Researcher: The target is a kringle domain of plasminogen from Notamacropus eugenii: ECYEGKGENYRGTTSTTISGKKCQAWSSMTPHQHKKTPDNFPNADLIRNYCRNPDGDKSPWCYTMDPTVRWEFCNLEKC

The starting design is a 76-residue minibinder: SRRAVRALFRILRRVERRMRRLARQGRLNRRVLNRIERRAVRRFGRHVDRHGLSQEVYLNVLDPLDRHSRSVATFQ

In silico complex, binder last:
Amino acid sequence: ECYEGKGENYRGTTSTTISGKKCQAWSSMTPHQHKKTPDNFPNADLIRNYCRNPDGDKSPWCYTMDPTVRWEFCNLEKC
Amino acid sequence: SRRAVRALFRILRRVERRMRRLARQGRLNRRVLNRIERRAVRRFGRHVDRHGLSQEVYLNVLDPLDRHSRSVATFQ
Repeated sequence: ECYEGKGENYRGTTSTTISGKKCQAWSSMTPHQHKKTPDNFPNADLIRNYCRNPDGDKSPWCYTMDPTVRWEFCNLEKC
Repeated sequence: SRRAVRALFRILRRVERRMRRLARQGRLNRRVLNRIERRAVRRFGRHVDRHGLSQEVYLNVLDPLDRHSRSVATFQ
């Protein structure tokens, strides 16, 4: 899987970060509390724990399931 | 209170300035960023609890922290 541009339209199912961590689900507040939720970003396809770029960042990212690492960019390559 | 909320966001701005300074100096890597974020999140939580501020206020300070952290992360 790869993404184009900054991945703002990436809709794939990669759910791992560049360091191999599992992504936290966007609707979940555990382990990390946040406001990047499906309700707040209805057009960003924040489904399950898939890597996304809802806020115009450099590339797709996610909150991580590691309680000591809040977020990381995802294990995806630019097309 | 309004004063407590303003103080919370002043803490956020101080954290943001520290991140920018370290990034300019080439001293901001993943480990350093993680440590700063963890400390900031804990400090925000303590401030919110101490002053009886809402969960919404807490989340409102975390959002710009997250955005700023990604903006200064030149590694990866």

How does it sit?

Modeller: Every structure and binding outcome here is computed rather than measured. Binder helix 2 lies against target T68, V69 and W71, while helix 3 runs past target Q33 to K36. Further along helix 3, binder D66 meets target Y63 and R70. The binder's own R70 forms salt bridges with target D55 and D57 and rests against the rings of target W61, W71 and F73.

Researcher: Binder S69 in helix 3 and A73 in the following loop both touch target W71, and A73 has a backbone hydrogen bond to target K58. What does S69A/A73G, that is, shortening both side chains, do to binding?

Modeller: Predicted binding weakens with S69->A/A73->G, so the start remains our working design. A69 still touches target W71, whereas G73 keeps only the hydrogen bond. Lost packing and glycine's flexibility may contribute, though neither mutation is isolated.

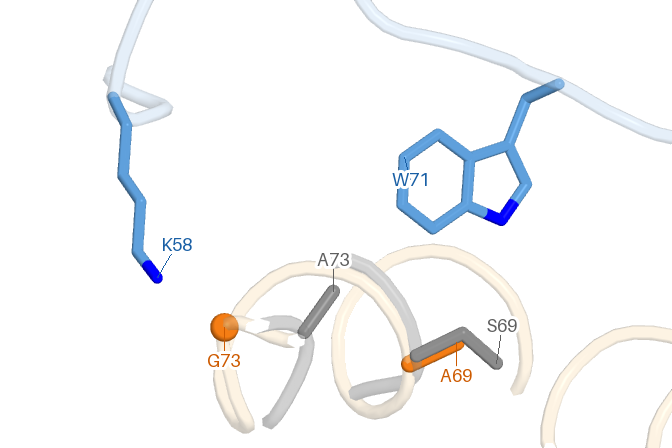
S69->A/A73->G beside target K58 and W71, with old side chains gray, new ones orange and target residues blue. Here and below, any dashes link polar atoms that lie close in one sampled model; the discussion ignores those that don't recur across predictions.

Researcher: In helix 3, binder D66 hydrogen-bonds to target Y63 and pairs with target R70, while binder R67 bonds to the backbone of target D55. Does binding rise after D66->I/R67->H?

Modeller: No, it is predicted to fall sharply, and no reliable pose emerges. Isoleucine can make neither of aspartate's polar contacts, which is a plausible cause.

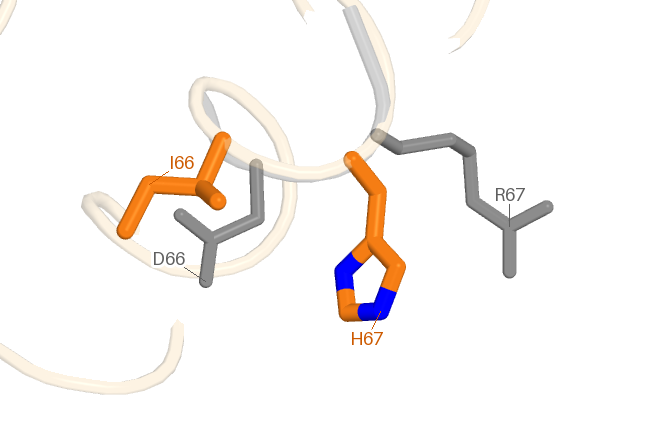
D66->I/R67->H, with the earlier binder overlaid on the new pose.

Researcher: Binder E37 in helix 2 hydrogen-bonds to target W71, and binder S71 in helix 3 grazes target K58. Does E37->W/S71->W compromise recognition?

Modeller: Yes, severely in the prediction, which leaves the binder's placement uncertain. Two bulky rings may be more than these sites can accommodate.

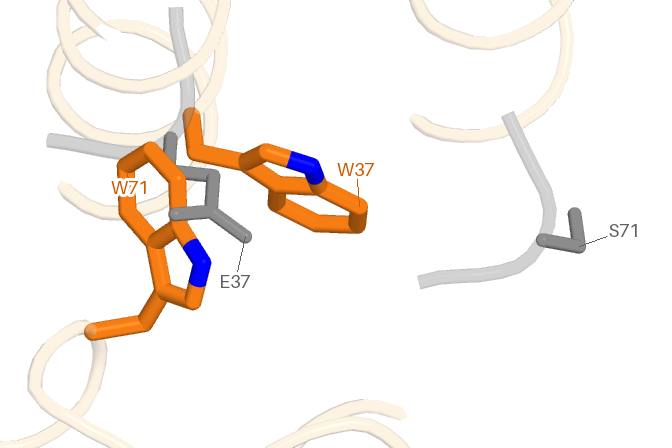
E37->W/S71->W, with the earlier binder superimposed on the new pose.

Researcher: L59->Q/D66->K changes binder L59, which lies against target Q33, H34 and K35, along with the aspartate paired with target R70. True or false: this mutant and the working design bind about equally?

Modeller: False; it is predicted to bind far worse, with no settled pose. Lysine would face the positive target R70, and glutamine may weaken the packing that leucine supplies.

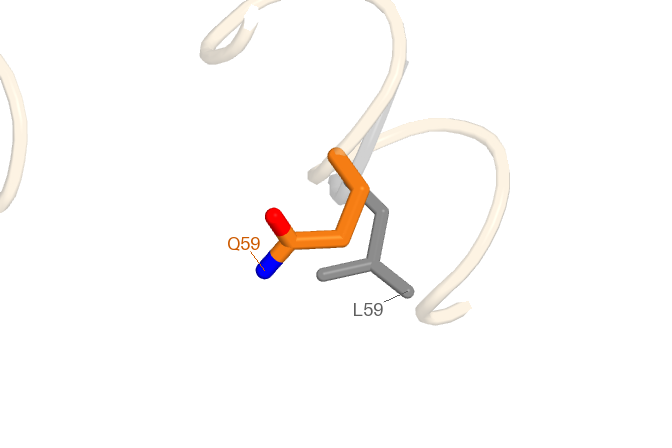
L59->Q, with the earlier binder laid over the new pose.

Researcher: Binder L62, a helical turn from L59, also touches target Q33. Can you tell me whether L59->N/L62->D damages the interface?

Modeller: Yes, predicted binding suffers greatly, and the docking becomes unreliable. The leucines probably provide a nonpolar surface that shorter, polar side chains cannot replace.

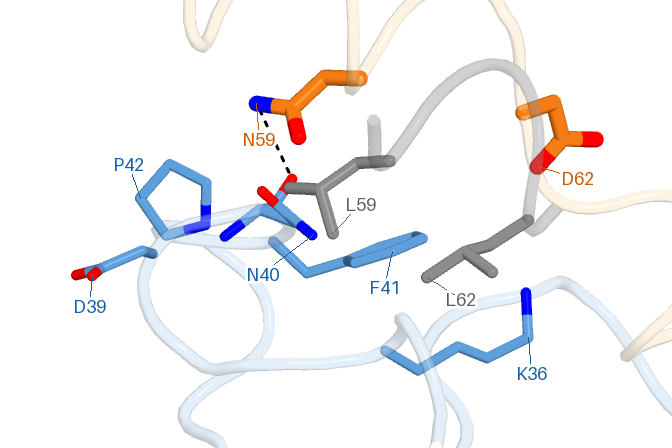
L59->N/L62->D with target K36, D39, N40, F41 and P42, the earlier binder overlaid on the new pose.

Researcher: Binder N34 in helix 2 touches target V69, and binder R70 occupies the acidic, aromatic pocket. Might N34->V/R70->L bind more poorly?

Modeller: Yes, much poorer binding is expected, with no dependable pose. Leucine cannot pair with target D55 and D57 or hold a positive charge against the rings. That seems the likelier cause, although valine also suits helices poorly.

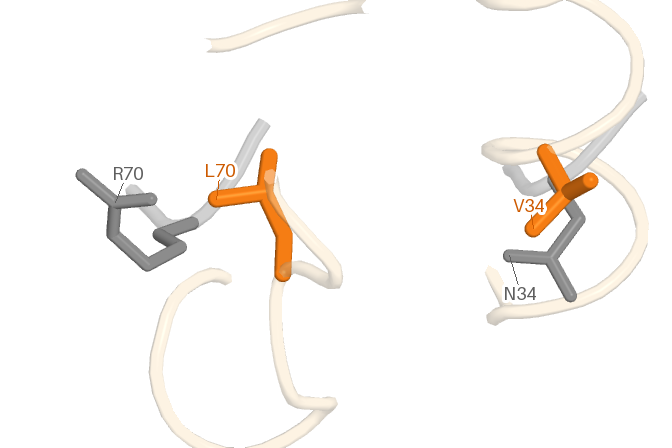
N34->V/R70->L, with the earlier binder aligned to the new pose.

Researcher: Binder R30 in helix 2 hydrogen-bonds to the backbone of target W71, and binder T74 in the end loop brushes target K58. What follows from R30->W/T74->N?

Modeller: Predicted binding becomes slightly stronger, and this becomes the working design. W30 lies against target W71 and F73, and N74 hydrogen-bonds to target K58. Binder E56 gains a salt bridge to target K35, while binder Q76 leaves target F73. Either the aromatic packing or the polar contacts could explain the gain.

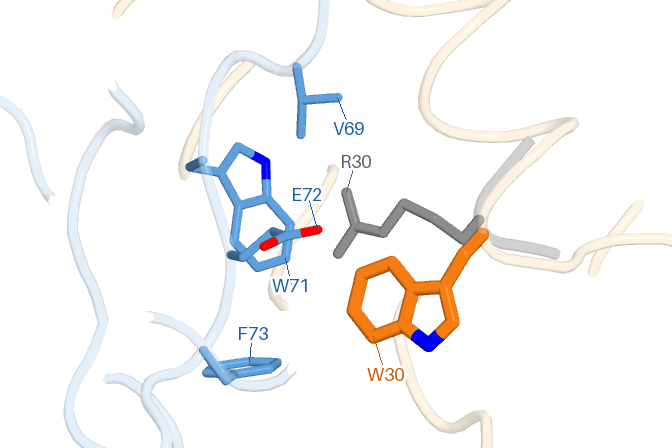
R30->W beside target V69, W71, E72 and F73.

Researcher: W30->R/E56->Q replaces that tryptophan and the glutamate paired with target K35. Does binding rise?

Modeller: No, it stays about flat in the prediction, so the working design stands. R30 regains its backbone bond and pairs with target E72, Q56 only skims target K35, and binder Q76 returns to target F73. Gains and losses may cancel.

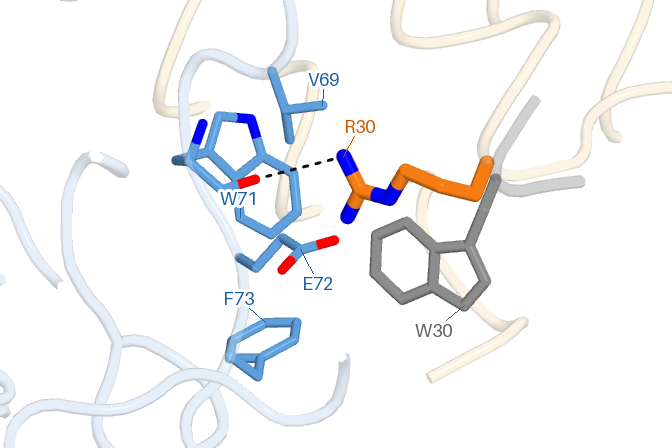
W30->R beside target V69, W71, E72 and F73.

Researcher: Binder W30 rests on target W71 and F73, and binder Q55 in helix 3 hydrogen-bonds to target Q33. Does W30->S/Q55->E compromise recognition?

Modeller: Yes, modelled recognition is far worse. E55 keeps the hydrogen bond, but S30 makes no lasting contact. Binder R70 also loses target F73, and binder A73 loses target K58 and W71. Serine may be too small to cover the aromatic patch, though the added charge at 55 could matter too.

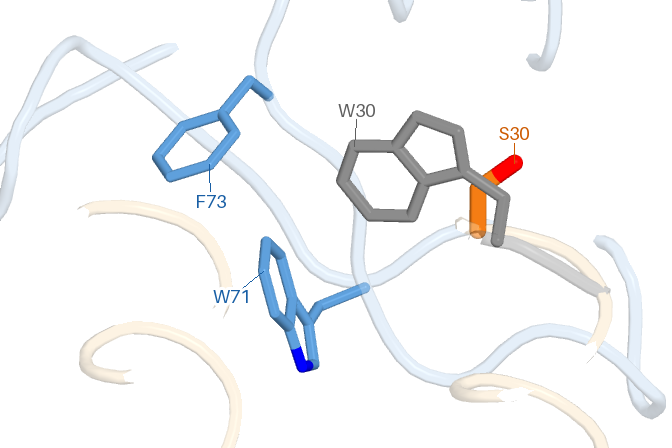
W30->S beside target W71 and F73.

Researcher: Binder S71 now has no stable contact, while A73 meets target K58 and W71. True or false: S71->E/A73->G binds about as well as the working design?

Modeller: False; computed binding is far worse, without a trustworthy pose. Both mutants containing G73 lose ground, suggesting that alanine steadies this loop, but each carries a second mutation.

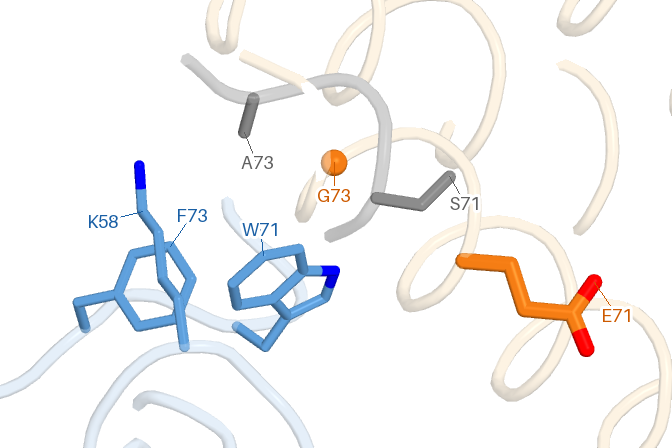
S71->E/A73->G with target K58, W71 and F73.

Researcher: Binder N34 touches target V69, and binder Y58 in helix 3 touches target Q33. Does N34->F/Y58->F damage the interface?

Modeller: Yes, predicted binding suffers. F34 spreads over target V69, W71 and E72, and F58 still meets target Q33, but binder A73 loses target W71. The larger residue at 34 might disturb the seating, though the contacts give no clear explanation.

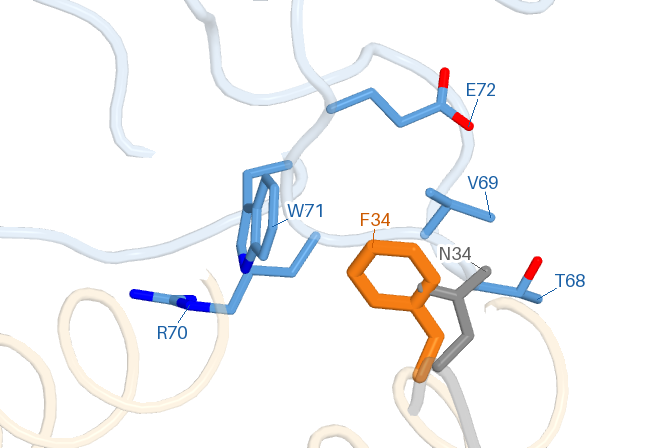
N34->F beside target T68, V69, R70, W71 and E72.

Researcher: Binder E37 hydrogen-bonds to target W71, and binder N60 in helix 3 to target K35. Might E37->Q/N60->D bind more poorly?

Modeller: No, it is expected to bind better, and both mutations enter the working design. Q37 keeps its hydrogen bond, while D60 forms a salt bridge with target K35. In effect, a negative charge moves to a site with a positive partner, which plausibly helps.

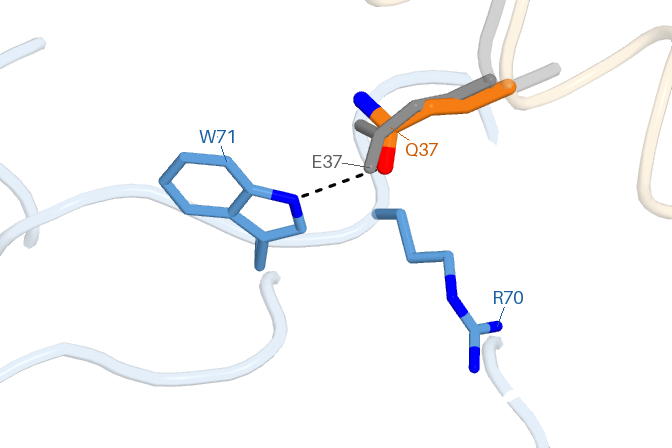
E37->Q beside target R70 and W71.

Researcher: Binder L33 in helix 2 just reaches target W71, and binder D66 holds target Y63 and R70. What consequence does L33->M/D66->I have?

Modeller: Predicted binding becomes much weaker, with no convincing placement. I66 has now given this result with two different partners, pointing toward the loss of aspartate.

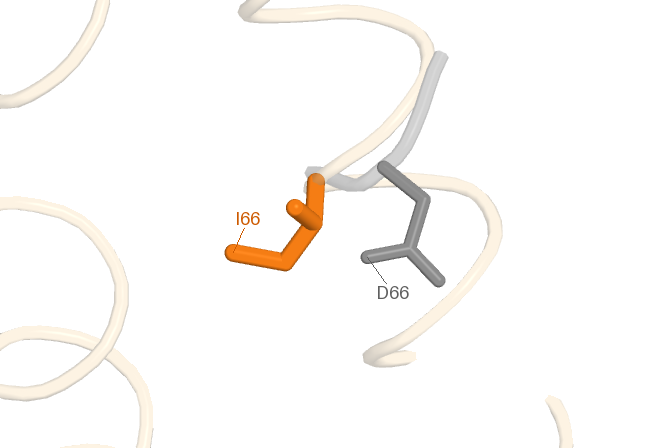
D66->I, with the earlier binder overlaid on the new pose.

Researcher: Binder Q37 and Q55 hydrogen-bond to target W71 and Q33, respectively. Does binding rise after Q37->E/Q55->L?

Modeller: No, it is predicted to stay about level, and neither mutation is kept. E37 retains its bond, but L55 scarcely reaches target Q33, which also loses binder Y58 and L62. New packing of binder W30 against target I18 and binder L62 against target R70 may compensate.

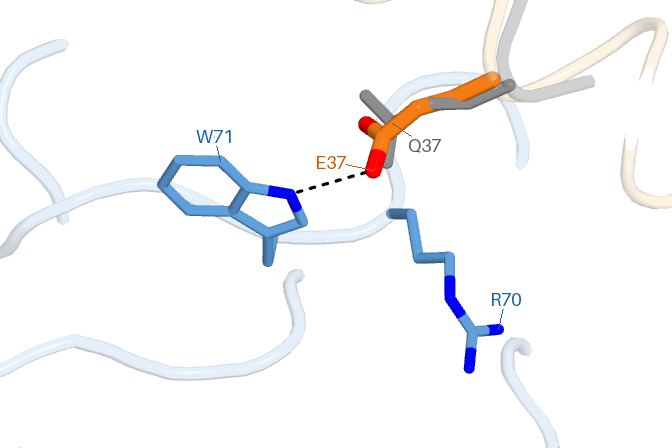
Q37->E beside target R70 and W71.

Researcher: Binder N29 sits in a loop without a lasting target contact, and Q55 bonds to target Q33. Does N29->S/Q55->F compromise recognition?

Modeller: No, predicted recognition improves, and the working design takes both mutations. S29 remains out of steady contact, while F55 lies against target Q33. A broad ring may suit that glutamine better than a hydrogen bond does, though an indirect effect of serine remains possible.

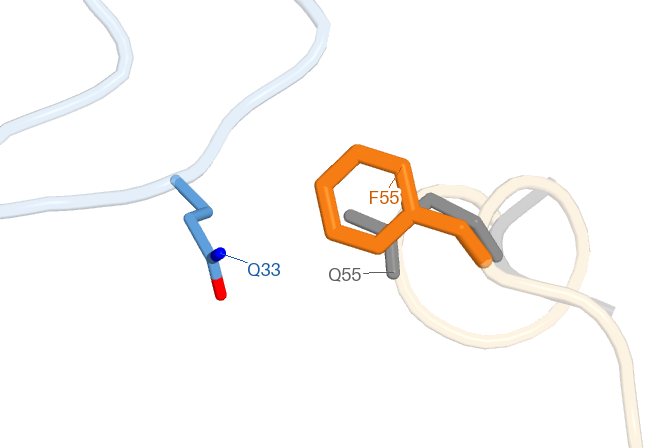
Q55->F beside target Q33.

Researcher: In helix 3, binder D63 and D66 form salt bridges with target K36 and R70, respectively. True or false: D63->Y/D66->N leaves binding about equal?

Modeller: False; modelled binding is far worse, and the pose is unresolved. Asparagine roughly preserves aspartate's shape, so lost charge is a reasonable suspect, as is tyrosine's bulk.

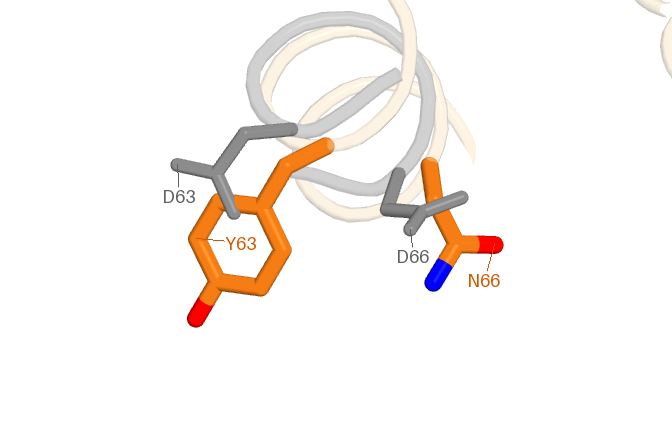
D63->Y/D66->N, with the earlier binder superimposed on the new pose.

Researcher: Binder R2 in helix 1 has no regular target contact, and Q37 bonds to target W71. Can you tell me whether R2->Q/Q37->E damages the interface?

Modeller: Yes, binding is predicted to suffer. Q2 makes no steady contact and E37 keeps the bond, but binder N34 loses target V69 and binder R70 loses target F73. Neutral glutamine may be preferable at 37, although glutamate alongside L55 shows no net cost.

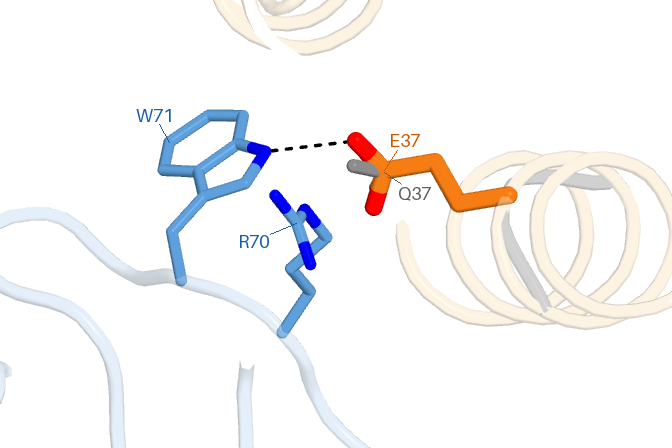
Q37->E with target R70 and W71.

Researcher: Binder L62 now touches target Q33 and R70, next to where binder D66 meets target Y63 and R70. Might L62->W/D66->E bind more poorly?

Modeller: Yes, far poorer binding is expected, with no reliable arrangement. The charge is preserved, so glutamate's extra length, tryptophan's size or both probably spoil the fit.

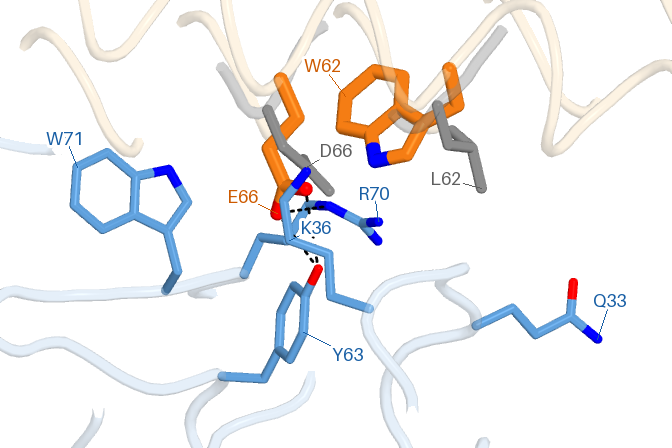
L62->W/D66->E with target Q33, K36, Y63, R70 and W71.

Researcher: Binder R38 in helix 2 lies against target T68 and bonds to its backbone, while binder Y58 touches target Q33. What does R38->V/Y58->L do to binding?

Modeller: Predicted binding becomes weaker. V38 touches target T68 without the hydrogen bond, and L58 hardly reaches target Q33. Both replacements may simply be too short.

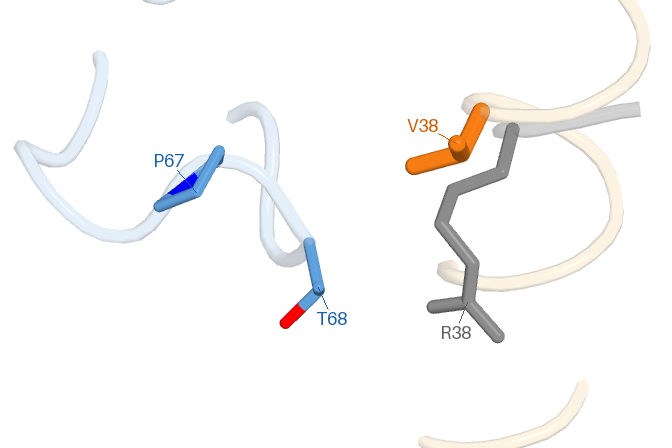
R38->V beside target P67 and T68.

Researcher: Which design comes out best overall?

Modeller: The working design carrying N29->S/R30->W/E37->Q/Q55->F/N60->D/T74->N. It has a confidently modelled interface and is predicted to bind far better than the start.

Its sequence is: SRRAVRALFRILRRVERRMRRLARQGRLSWRVLNRIQRRAVRRFGRHVDRHGLSFEVYLDVLDPLDRHSRSVANFQ

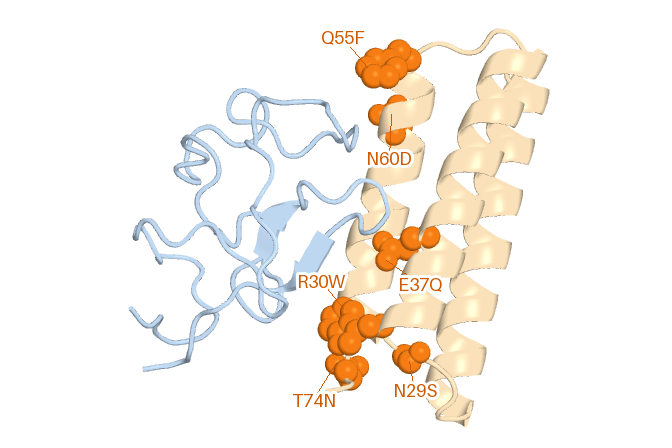
The final complex, with the target pale blue, the binder pale orange and side chains that differ from the start as orange spheres.

Researcher: What does this target want from a binder?

Modeller: The predictions favor matched charges along helix 3: binder R70 in the pocket formed by target D55, D57, W61, W71 and F73, binder D66 against target Y63 and R70, and binder D60 and D63 facing target K35 and K36. Around target Q33, they favor aromatic and nonpolar packing from binder F55, Y58, L59 and L62.

On binder helix 2, they favor a large residue at 30, either tryptophan or arginine, a probably neutral hydrogen-bonding residue at 37, and arginine at 38. In the end loop, binder A73 and N74 hold target K58.

Because the mutations come in pairs, individual roles remain inferences. Still, the predictions argue against replacing binder D66 or R70, making L59 and L62 polar, shrinking positions 30 or 73, or putting large rings at 34, 37, 62 or 63.